# A nanobody against a helix-and-loop site on a bacterial transcriptional regulator

A phenylalanine on a helix, with two aspartates and an arginine beside it and proline-containing loops nearby, marks this site on a transcriptional regulator from the Terrabacteria group. The binder was a nanobody, numbered sequentially along its chain rather than by an antibody scheme. Nothing was measured experimentally: all structures and binding effects were predicted by computation.

Target sequence: MRMAQTRTRELGPAARPVAVAEDLDDASAPKASGRVELPRHIRWSGPPLTYDLSDRADRARVYEQVLREGTEDDVRFYVDADQLRELWDELVLPPAVRRAWADWLGRHRREM

Starting nanobody: EVQLVESGGGLVQAGGSLRLSCVASGISLETALLAWYRQPPGNERDWVATIHSSYKKYADSVKGRFTVSRDNAKNTLYLQMNSLEPEDTATYYCWDHGNKIWGQGTLVTVSS

Predicted starting complex, target first:
Amino acid sequence: MRMAQTRTRELGPAARPVAVAEDLDDASAPKASGRVELPRHIRWSGPPLTYDLSDRADRARVYEQVLREGTEDDVRFYVDADQLRELWDELVLPPAVRRAWADWLGRHRREM
Amino acid sequence: EVQLVESGGGLVQAGGSLRLSCVASGISLETALLAWYRQPPGNERDWVATIHSSYKKYADSVKGRFTVSRDNAKNTLYLQMNSLEPEDTATYYCWDHGNKIWGQGTLVTVSS
């Protein structure tokens, strides 16, 4: 019985695939702008905070939380692909999230 | 399978009000990225309103007159249209951005 005692039928959050919106470059969809509060399923602890998406630091915090905790539709609403490319090196993300989005960015590179 | 069915369109006098419904099946509206669009006769579809989580956005032409909302228990998206103008005449569609699904549309005619 040496195998699989760490594996159960239950899958924890760590087993959930990272939510990658493959169509993030679709510029036709309206995006969040200005002042926002993140939904409770994304920011589930601490007091409510309002972020100003025109502010670079606030935008980075929003992107970090949405890419980590959000659904694909959360990503489609809050994250702009060009702004993601611009902020990429500044974002602090869990390794699995960073790998998934690095892969997306490599597949959707802007042509020069 | 995701389906969206709009209803509540009809003929209304200028200055009047109308409430459109979009009943969804196959998705939960609570976390979906949803929108209303409208297509005036002989024209392209124009964005009207978006709802995602607690956020609502409106086209400038409808701000203050239209309100988007949802009832998660009925899995229904609403568009409350007040102070209607003849220029609001269009077929109104609901849109699920995540699944790329349009409803069939409901016609609104505003007479002067």
């Amino acid at each position: 019985m040496r195998m699989a005692q760490t594996r159960t039928r239950e899958l924890g959050p760590a087993a959930r695939p990272v939510a990658v919106a493959e169509d993030l470059d679709d510029a036709s969809a309206p995006k969040a702008s200005g002042r926002v509060e993140l939904p409770r399923h994304i920011r589930w602890s601490g007091p409510p905070l309002t972020y100003d998406l025109s502010d670079r630091a606030d935008r980075a915090r929003v992107y970090e939380q949405v890419l980590r905790e959000g659904t694909e539709d959360d990503v489609r609403f809050y994250v702009d692909a060009d702004q993601l490319r611009e902020l990429w090196d500044e974002l602090v993300l869990p390794p699995a999230v960073r790998r998934a989005w690095a892969d997306w960015l490599g597949r959707h590179r802007r042509e020069m | 399978e995701v389906q969206l069915v709009e209803s509540g369109g009809g003929l209304v006098q200028a200055g009047g009000s109308l409430r459109l419904s979009c009943v969804a099946s196959g998705i939960s509206l609570e976390t979906a990225l949803l929108a209303w669009y409208r297509q005036p006769p002989g024209n392209e579809r124009d964005w009207v309103a978006t709802i995602h989580s607690s956020y609502k956005k409106y086209a400038d032409s409808v701000k203050g007159r239209f309100t988007v909302s949802r009832d998660n228990a009925k899995n229904t998206l609403y568009l409350q249209m007040n102070s209607l103008e003849p220029e609001d005449t269009a077929t109104y569609y609901c849109w699920d951005h995540g699944n790329k699904i349009w409803g069939q549309g409901t016609l609104v005619t505003v007479s002067s």

At the start, binder L33 in CDR1 and H52, Y55 and K57 in CDR2 surrounded that phenylalanine, target F77. Framework W47 lay against target P30, and K100 in CDR3 formed a salt bridge with target D23. Each design was made from, and compared with, the best one so far, called the baseline. All changes were in the binder.

## Around the target helix

L33H with Y55N gave a much poorer predicted binder. Binder L33 had rested against target D73, R76 and F77, while Y55 had touched target V36, F77 and Y78 and hydrogen-bonded to the E37 backbone. The variant could not be placed reliably. Polar replacements may have covered this surface poorly, but their effects could not be separated.

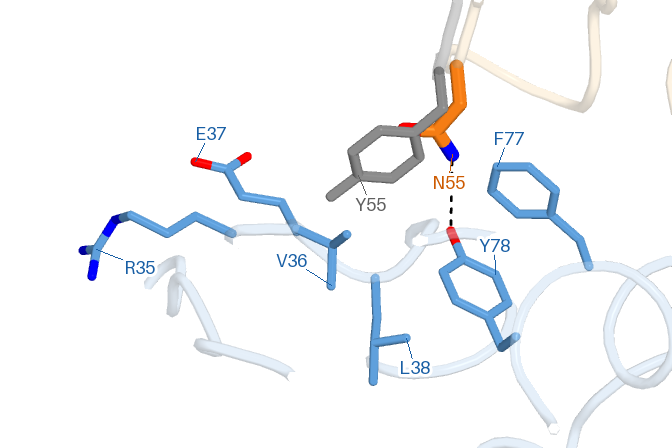
Y55N is shown with the old side chain in gray, the new one in orange, and target residues including V36, E37, F77 and Y78 in blue. Throughout, dashed lines are the polar contacts of just the one model drawn; a bond that most other predictions lack is treated as absent in the text.

G98N, in CDR3, made predicted binding much weaker. The glycine had only grazed target D73 and R76, and no dependable arrangement emerged for the asparagine variant, so the contacts left the loss unexplained.

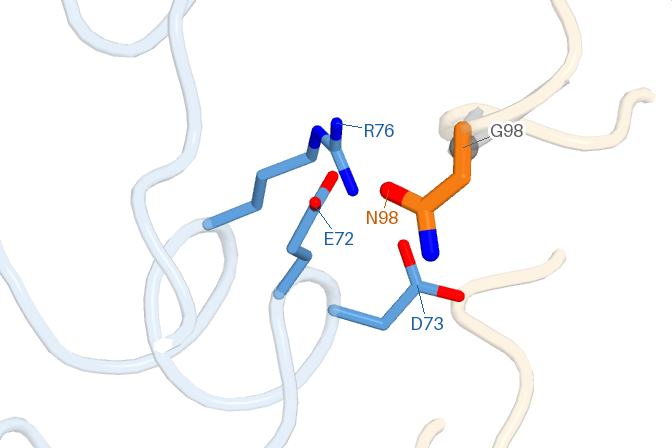
G98N is shown near target E72, D73 and R76, with the variant laid onto the earlier design's pose.

S53Y and K57L, both in CDR2, produced a much better predicted binder and became part of the baseline. Serine had touched only target P39, whereas tyrosine also reached H41. Leucine gave up the lysine's hydrogen bonds to target S33 and the K31 backbone, and lay against K31 and F77. Binder G98 also gained a backbone hydrogen bond to target D73. A ring against proline and a nonpolar side chain against phenylalanine were both plausible contributors.

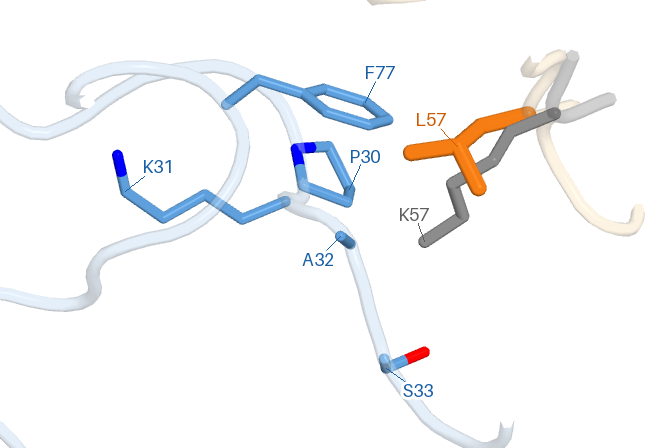
K57L is shown with target P30, K31, A32, S33 and F77.

Y55I was predicted to be neutral and was not kept. In this baseline, the tyrosine touched target A32, V36 and F77 and hydrogen-bonded to the S33 backbone. Isoleucine met target V36, F77 and Y78 without that bond, suggesting that neither the ring nor its hydroxyl was essential.

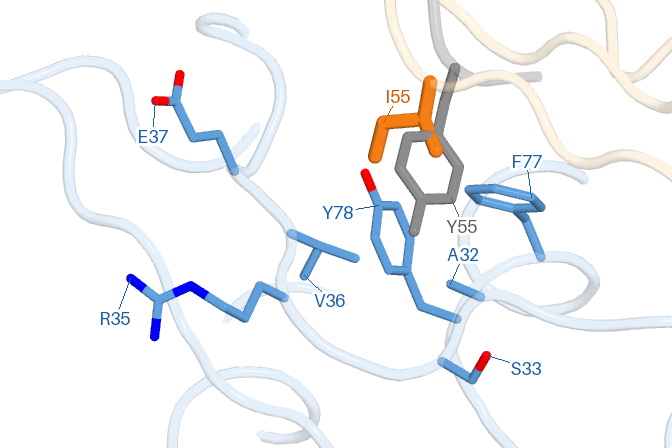
Y55I is shown among target residues including A32, S33, V36, F77 and Y78.

H52K was predicted to be strongly deleterious. The histidine had leaned on target D73 and F77 and hydrogen-bonded to D74. Lysine touched all three and formed a salt bridge with D74, to which binder Y53 also gained a hydrogen bond. These seemingly favorable contacts did not explain the result. Perhaps stripping water from a flexible, charged side chain cost more than the ion pair returned.

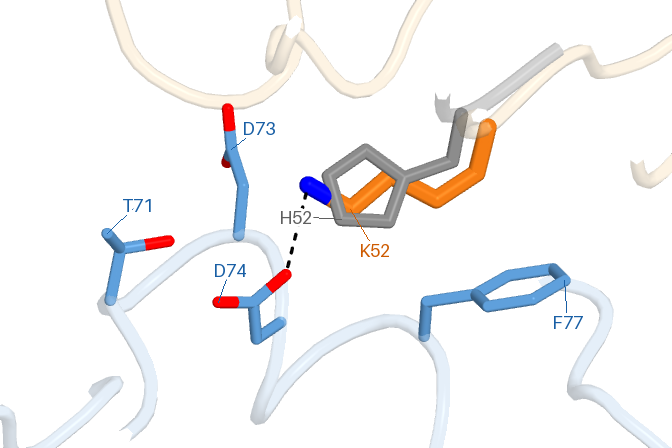
H52K is shown beside target T71, D73, D74 and F77.

## Along the target loop

With K56T and H97F, predicted binding was stronger, and both changes were carried forward. Position 56 in CDR2 had no lasting target contact before or after. In CDR3, H97 had only brushed target D73 and R76, whereas phenylalanine settled against target A29. Binder Y55 lost its contact with target V36. A nonpolar ring on alanine's methyl group offered a reasonable explanation, although neither change was tested alone.

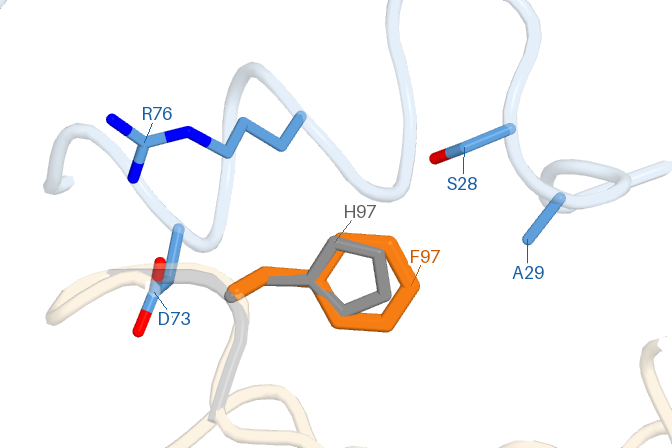
H97F is shown with target S28, A29, D73 and R76.

S54G left predicted binding about the same, and the baseline kept its serine. Neither residue engaged the target steadily from this CDR2 position, so removing the side chain probably cost little.

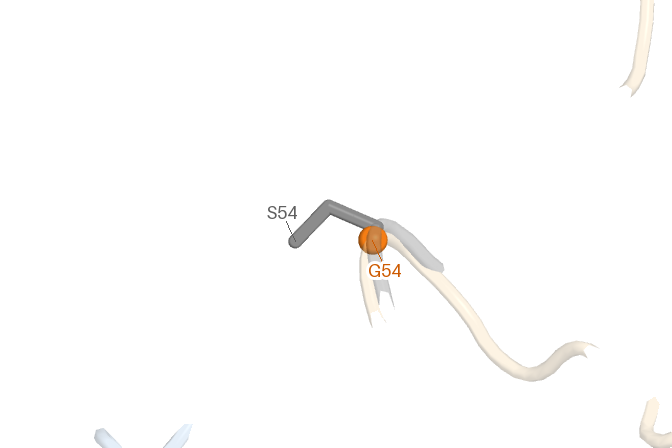
S54G is shown with no target residue close enough to be drawn.

L57Y yielded a much poorer predicted binder. Leucine had contacted target K31 and F77. Tyrosine kept F77, exchanged K31 for A32 and V36, and hydrogen-bonded to the target S33 backbone. Meanwhile, binder G98 lost its backbone bond to target D73. The larger ring may have shifted the nanobody, gaining local contacts at the expense of the overall fit.

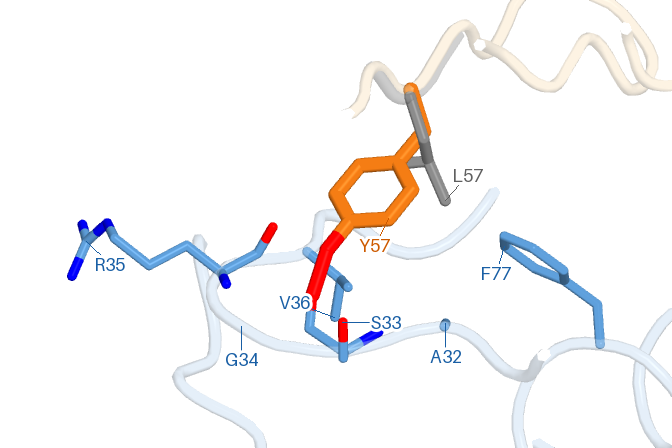
L57Y is shown near target A32, S33, V36 and F77, with the old binder laid onto the new pose.

## Near the helix's acidic residues

Together, Y55E and G98Y were predicted to be neutral, and neither was retained. Glutamate still touched target F77 but lost the tyrosine's contact and backbone hydrogen bond with E37. Position 98 traded its bond to target D73 for contact with E72. Elsewhere, binder Y37 gained a hydrogen bond to target S28, while binder Y53 left target P39. Gains and losses may have balanced, and a bulky residue at 98 was evidently tolerable in this pairing.

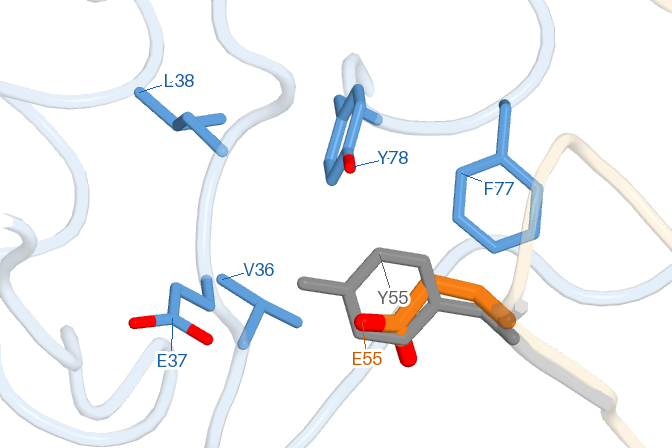
Y55E is shown with target V36, E37, L38, F77 and Y78.

Predicted binding was much weaker with L33R. Leucine had fitted against target D73, R76 and F77 while its backbone hydrogen-bonded to D73, and the arginine variant had no trustworthy placement. An acidic neighbor does not necessarily invite a positive charge: this spot probably suited a compact nonpolar side chain, and target R76 could have repelled another arginine.

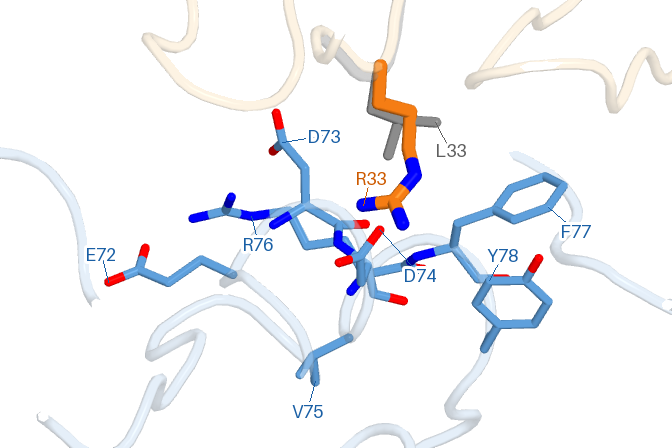
L33R is shown near target D73, R76 and F77, with the variant laid onto the earlier design's pose.

G98P was predicted to be highly deleterious. Proline touched target D73 but lost the glycine's backbone hydrogen bond to it. Proline lacks an amide hydrogen and restricts backbone shape, either of which could have disturbed CDR3. Binder Y53 also lost target P39, and a new salt bridge between binder K100 and target D26 did not compensate, even with less crowding of like charges.

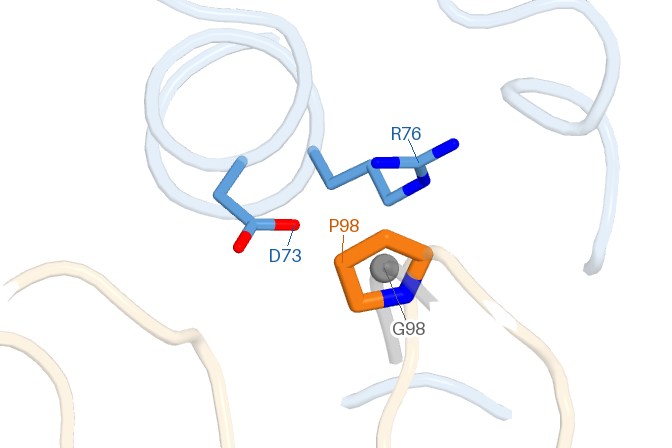
G98P is shown beside target D73 and R76.

## Where helix and loop meet

A32S combined with L57K made a poorer predicted binder. Binder position 32, in CDR1, only skimmed target D73 with either side chain. Lysine at 57 touched target P30 and K31 and hydrogen-bonded to S33, but lacked the leucine's contact with F77. Losing that nonpolar contact seemed the likelier cause, though an effect of the serine could not be excluded.

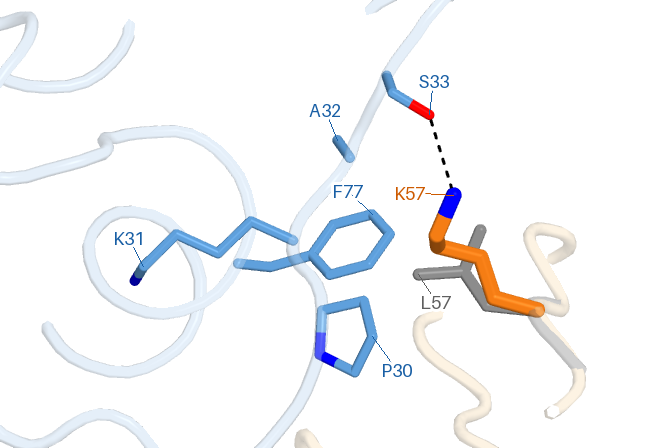
L57K is shown with target P30, K31, A32, S33 and F77.

H52V and Y55R weakened predicted binding. Valine retained target F77 but lost the histidine's contact with D73 and hydrogen bond to D74, and binder G98 lost its bond to target D73. Arginine preserved the tyrosine's contacts with target E37 and F77, including the backbone hydrogen bond. This pointed tentatively to position 52, where valine had no polar group to offer the aspartates.

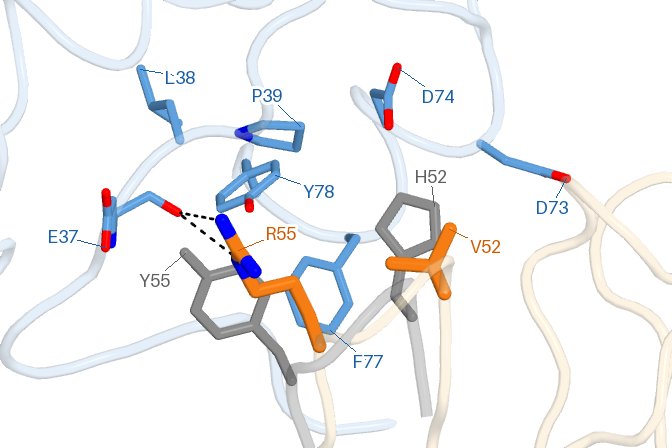
Y55R and H52V are shown with target residues including E37, D73, D74 and F77.

The design carrying T50Y and Y55I was a much poorer predicted binder. T50, in CDR2, had scarcely reached target A29 and F77, whereas tyrosine pressed against both and against P30, hydrogen-bonding to that proline's backbone. Isoleucine at 55 kept target F77 and swapped E37 for P39, while binder L57 moved from target K31 to A32. Since Y55I alone had been neutral on an earlier baseline, excess bulk at 50 was the more probable cause.

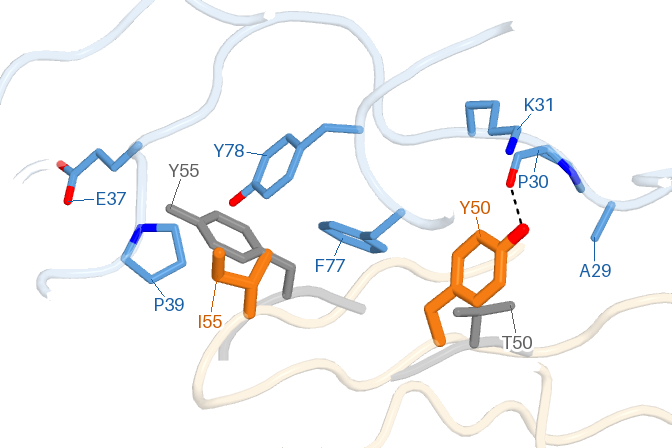
Y55I and T50Y are shown with target residues including A29, P30, E37, P39 and F77.

Y55A was predicted to be beneficial and entered the baseline. Alanine kept the contact with target F77 while giving up the tyrosine's contact and hydrogen bond with E37. Binder L57 added a contact with target A32. A methyl group may have let neighboring residues settle more comfortably, but the A32 contact had also appeared in designs that did not improve, so it was an incomplete explanation.

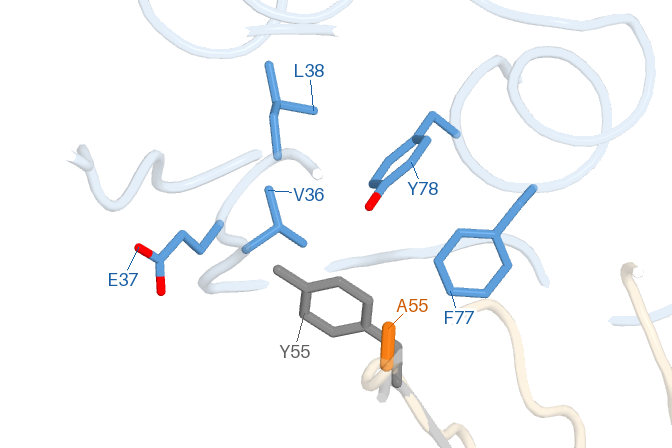
Y55A is shown with target V36, E37, L38, F77 and Y78.

After A55G and F97Q, predicted binding was weaker. Glycine hardly reached target F77, which alanine had contacted, and glutamine lay against target R76 instead of the phenylalanine's partner, A29. Binder L57 lost target K31, although binder S54 gained target P39 and F77. Removing nonpolar contact at either changed position could have accounted for the decline.

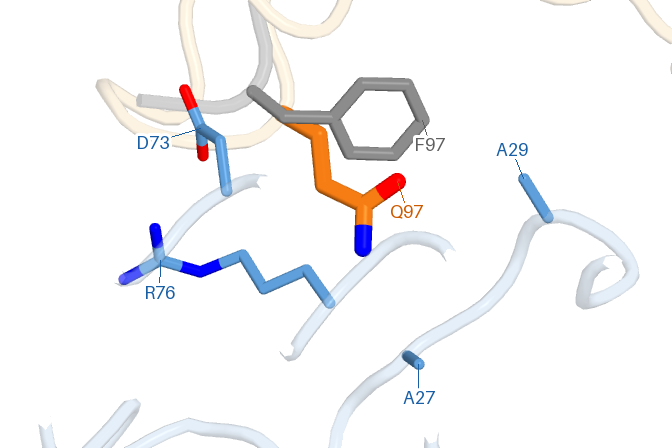
F97Q is shown with target A27, A29, D73 and R76.

S54G, now made beside binder A55, was again predicted to be neutral and was not adopted. Neither serine nor glycine held a persistent target contact, so shrinking the neighbor had apparently not made this side chain more important.

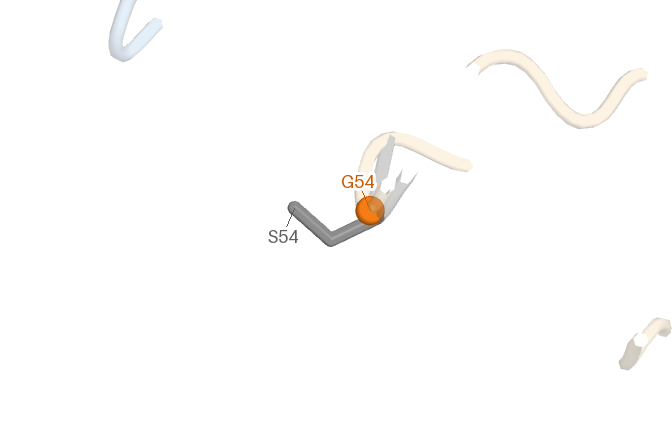
S54G is shown without target residues, none being near enough to draw.

L33Y paired with Y53T was predicted to be deleterious. Tyrosine at 33 kept the leucine's contacts with target D73, R76 and F77 and added a hydrogen bond to the P30 backbone. Threonine at 53 kept target P39 but lost both the contact and the hydrogen bond with H41. Binder W47 and T50 also lost target A29 and F77, respectively, though other contacts formed. Shorter reach at 53, extra bulk at 33, or both may have been responsible.

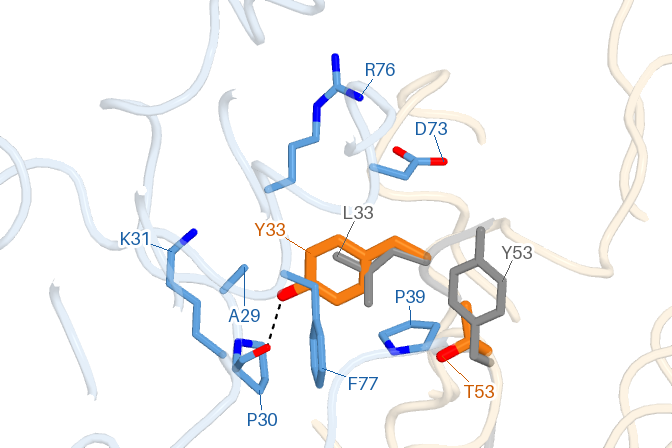
L33Y and Y53T are shown near target P30, P39, D73, R76 and F77, with the old binder laid onto the new pose.

## The whole interface

The best design of the series carried S53Y, Y55A, K56T, K57L and H97F. It was a much better predicted binder than the starting nanobody, and its interface was modelled with confidence.

Final nanobody: EVQLVESGGGLVQAGGSLRLSCVASGISLETALLAWYRQPPGNERDWVATIHYSATLYADSVKGRFTVSRDNAKNTLYLQMNSLEPEDTATYYCWDFGNKIWGQGTLVTVSS

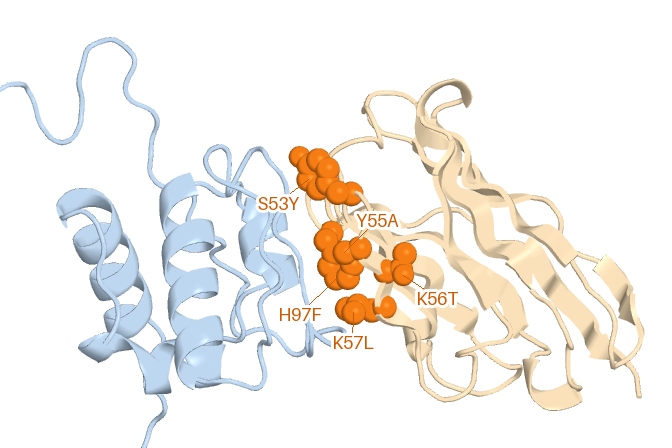
The final complex is shown with the target in pale blue, the binder in pale orange, and side chains that differ from the start as orange spheres.

The predictions favored compact, mostly nonpolar side chains around target F77: leucine at binder positions 33 and 57, alanine at 55 and threonine at 50. Histidine suited 52, where it touched target F77 and hydrogen-bonded to D74. Larger rings were favored against the target loops, with binder Y53 on target P39 and H41 and binder F97 on target A29, although each arrived alongside another change. Binder W47 on target A29 and P30, and the salt bridge from binder K100 to target D23, completed the interface, but neither binder residue was varied.

The predictions argued against arginine at binder position 33, lysine at 52, tyrosine at 57 and probably at 50, and asparagine or proline at 98. Position 54 accepted serine or glycine equally. Extra hydrogen bonds and salt bridges often accompanied weaker predicted binding, so the computed preference was for a close, uncrowded fit around target F77 over added polar contacts.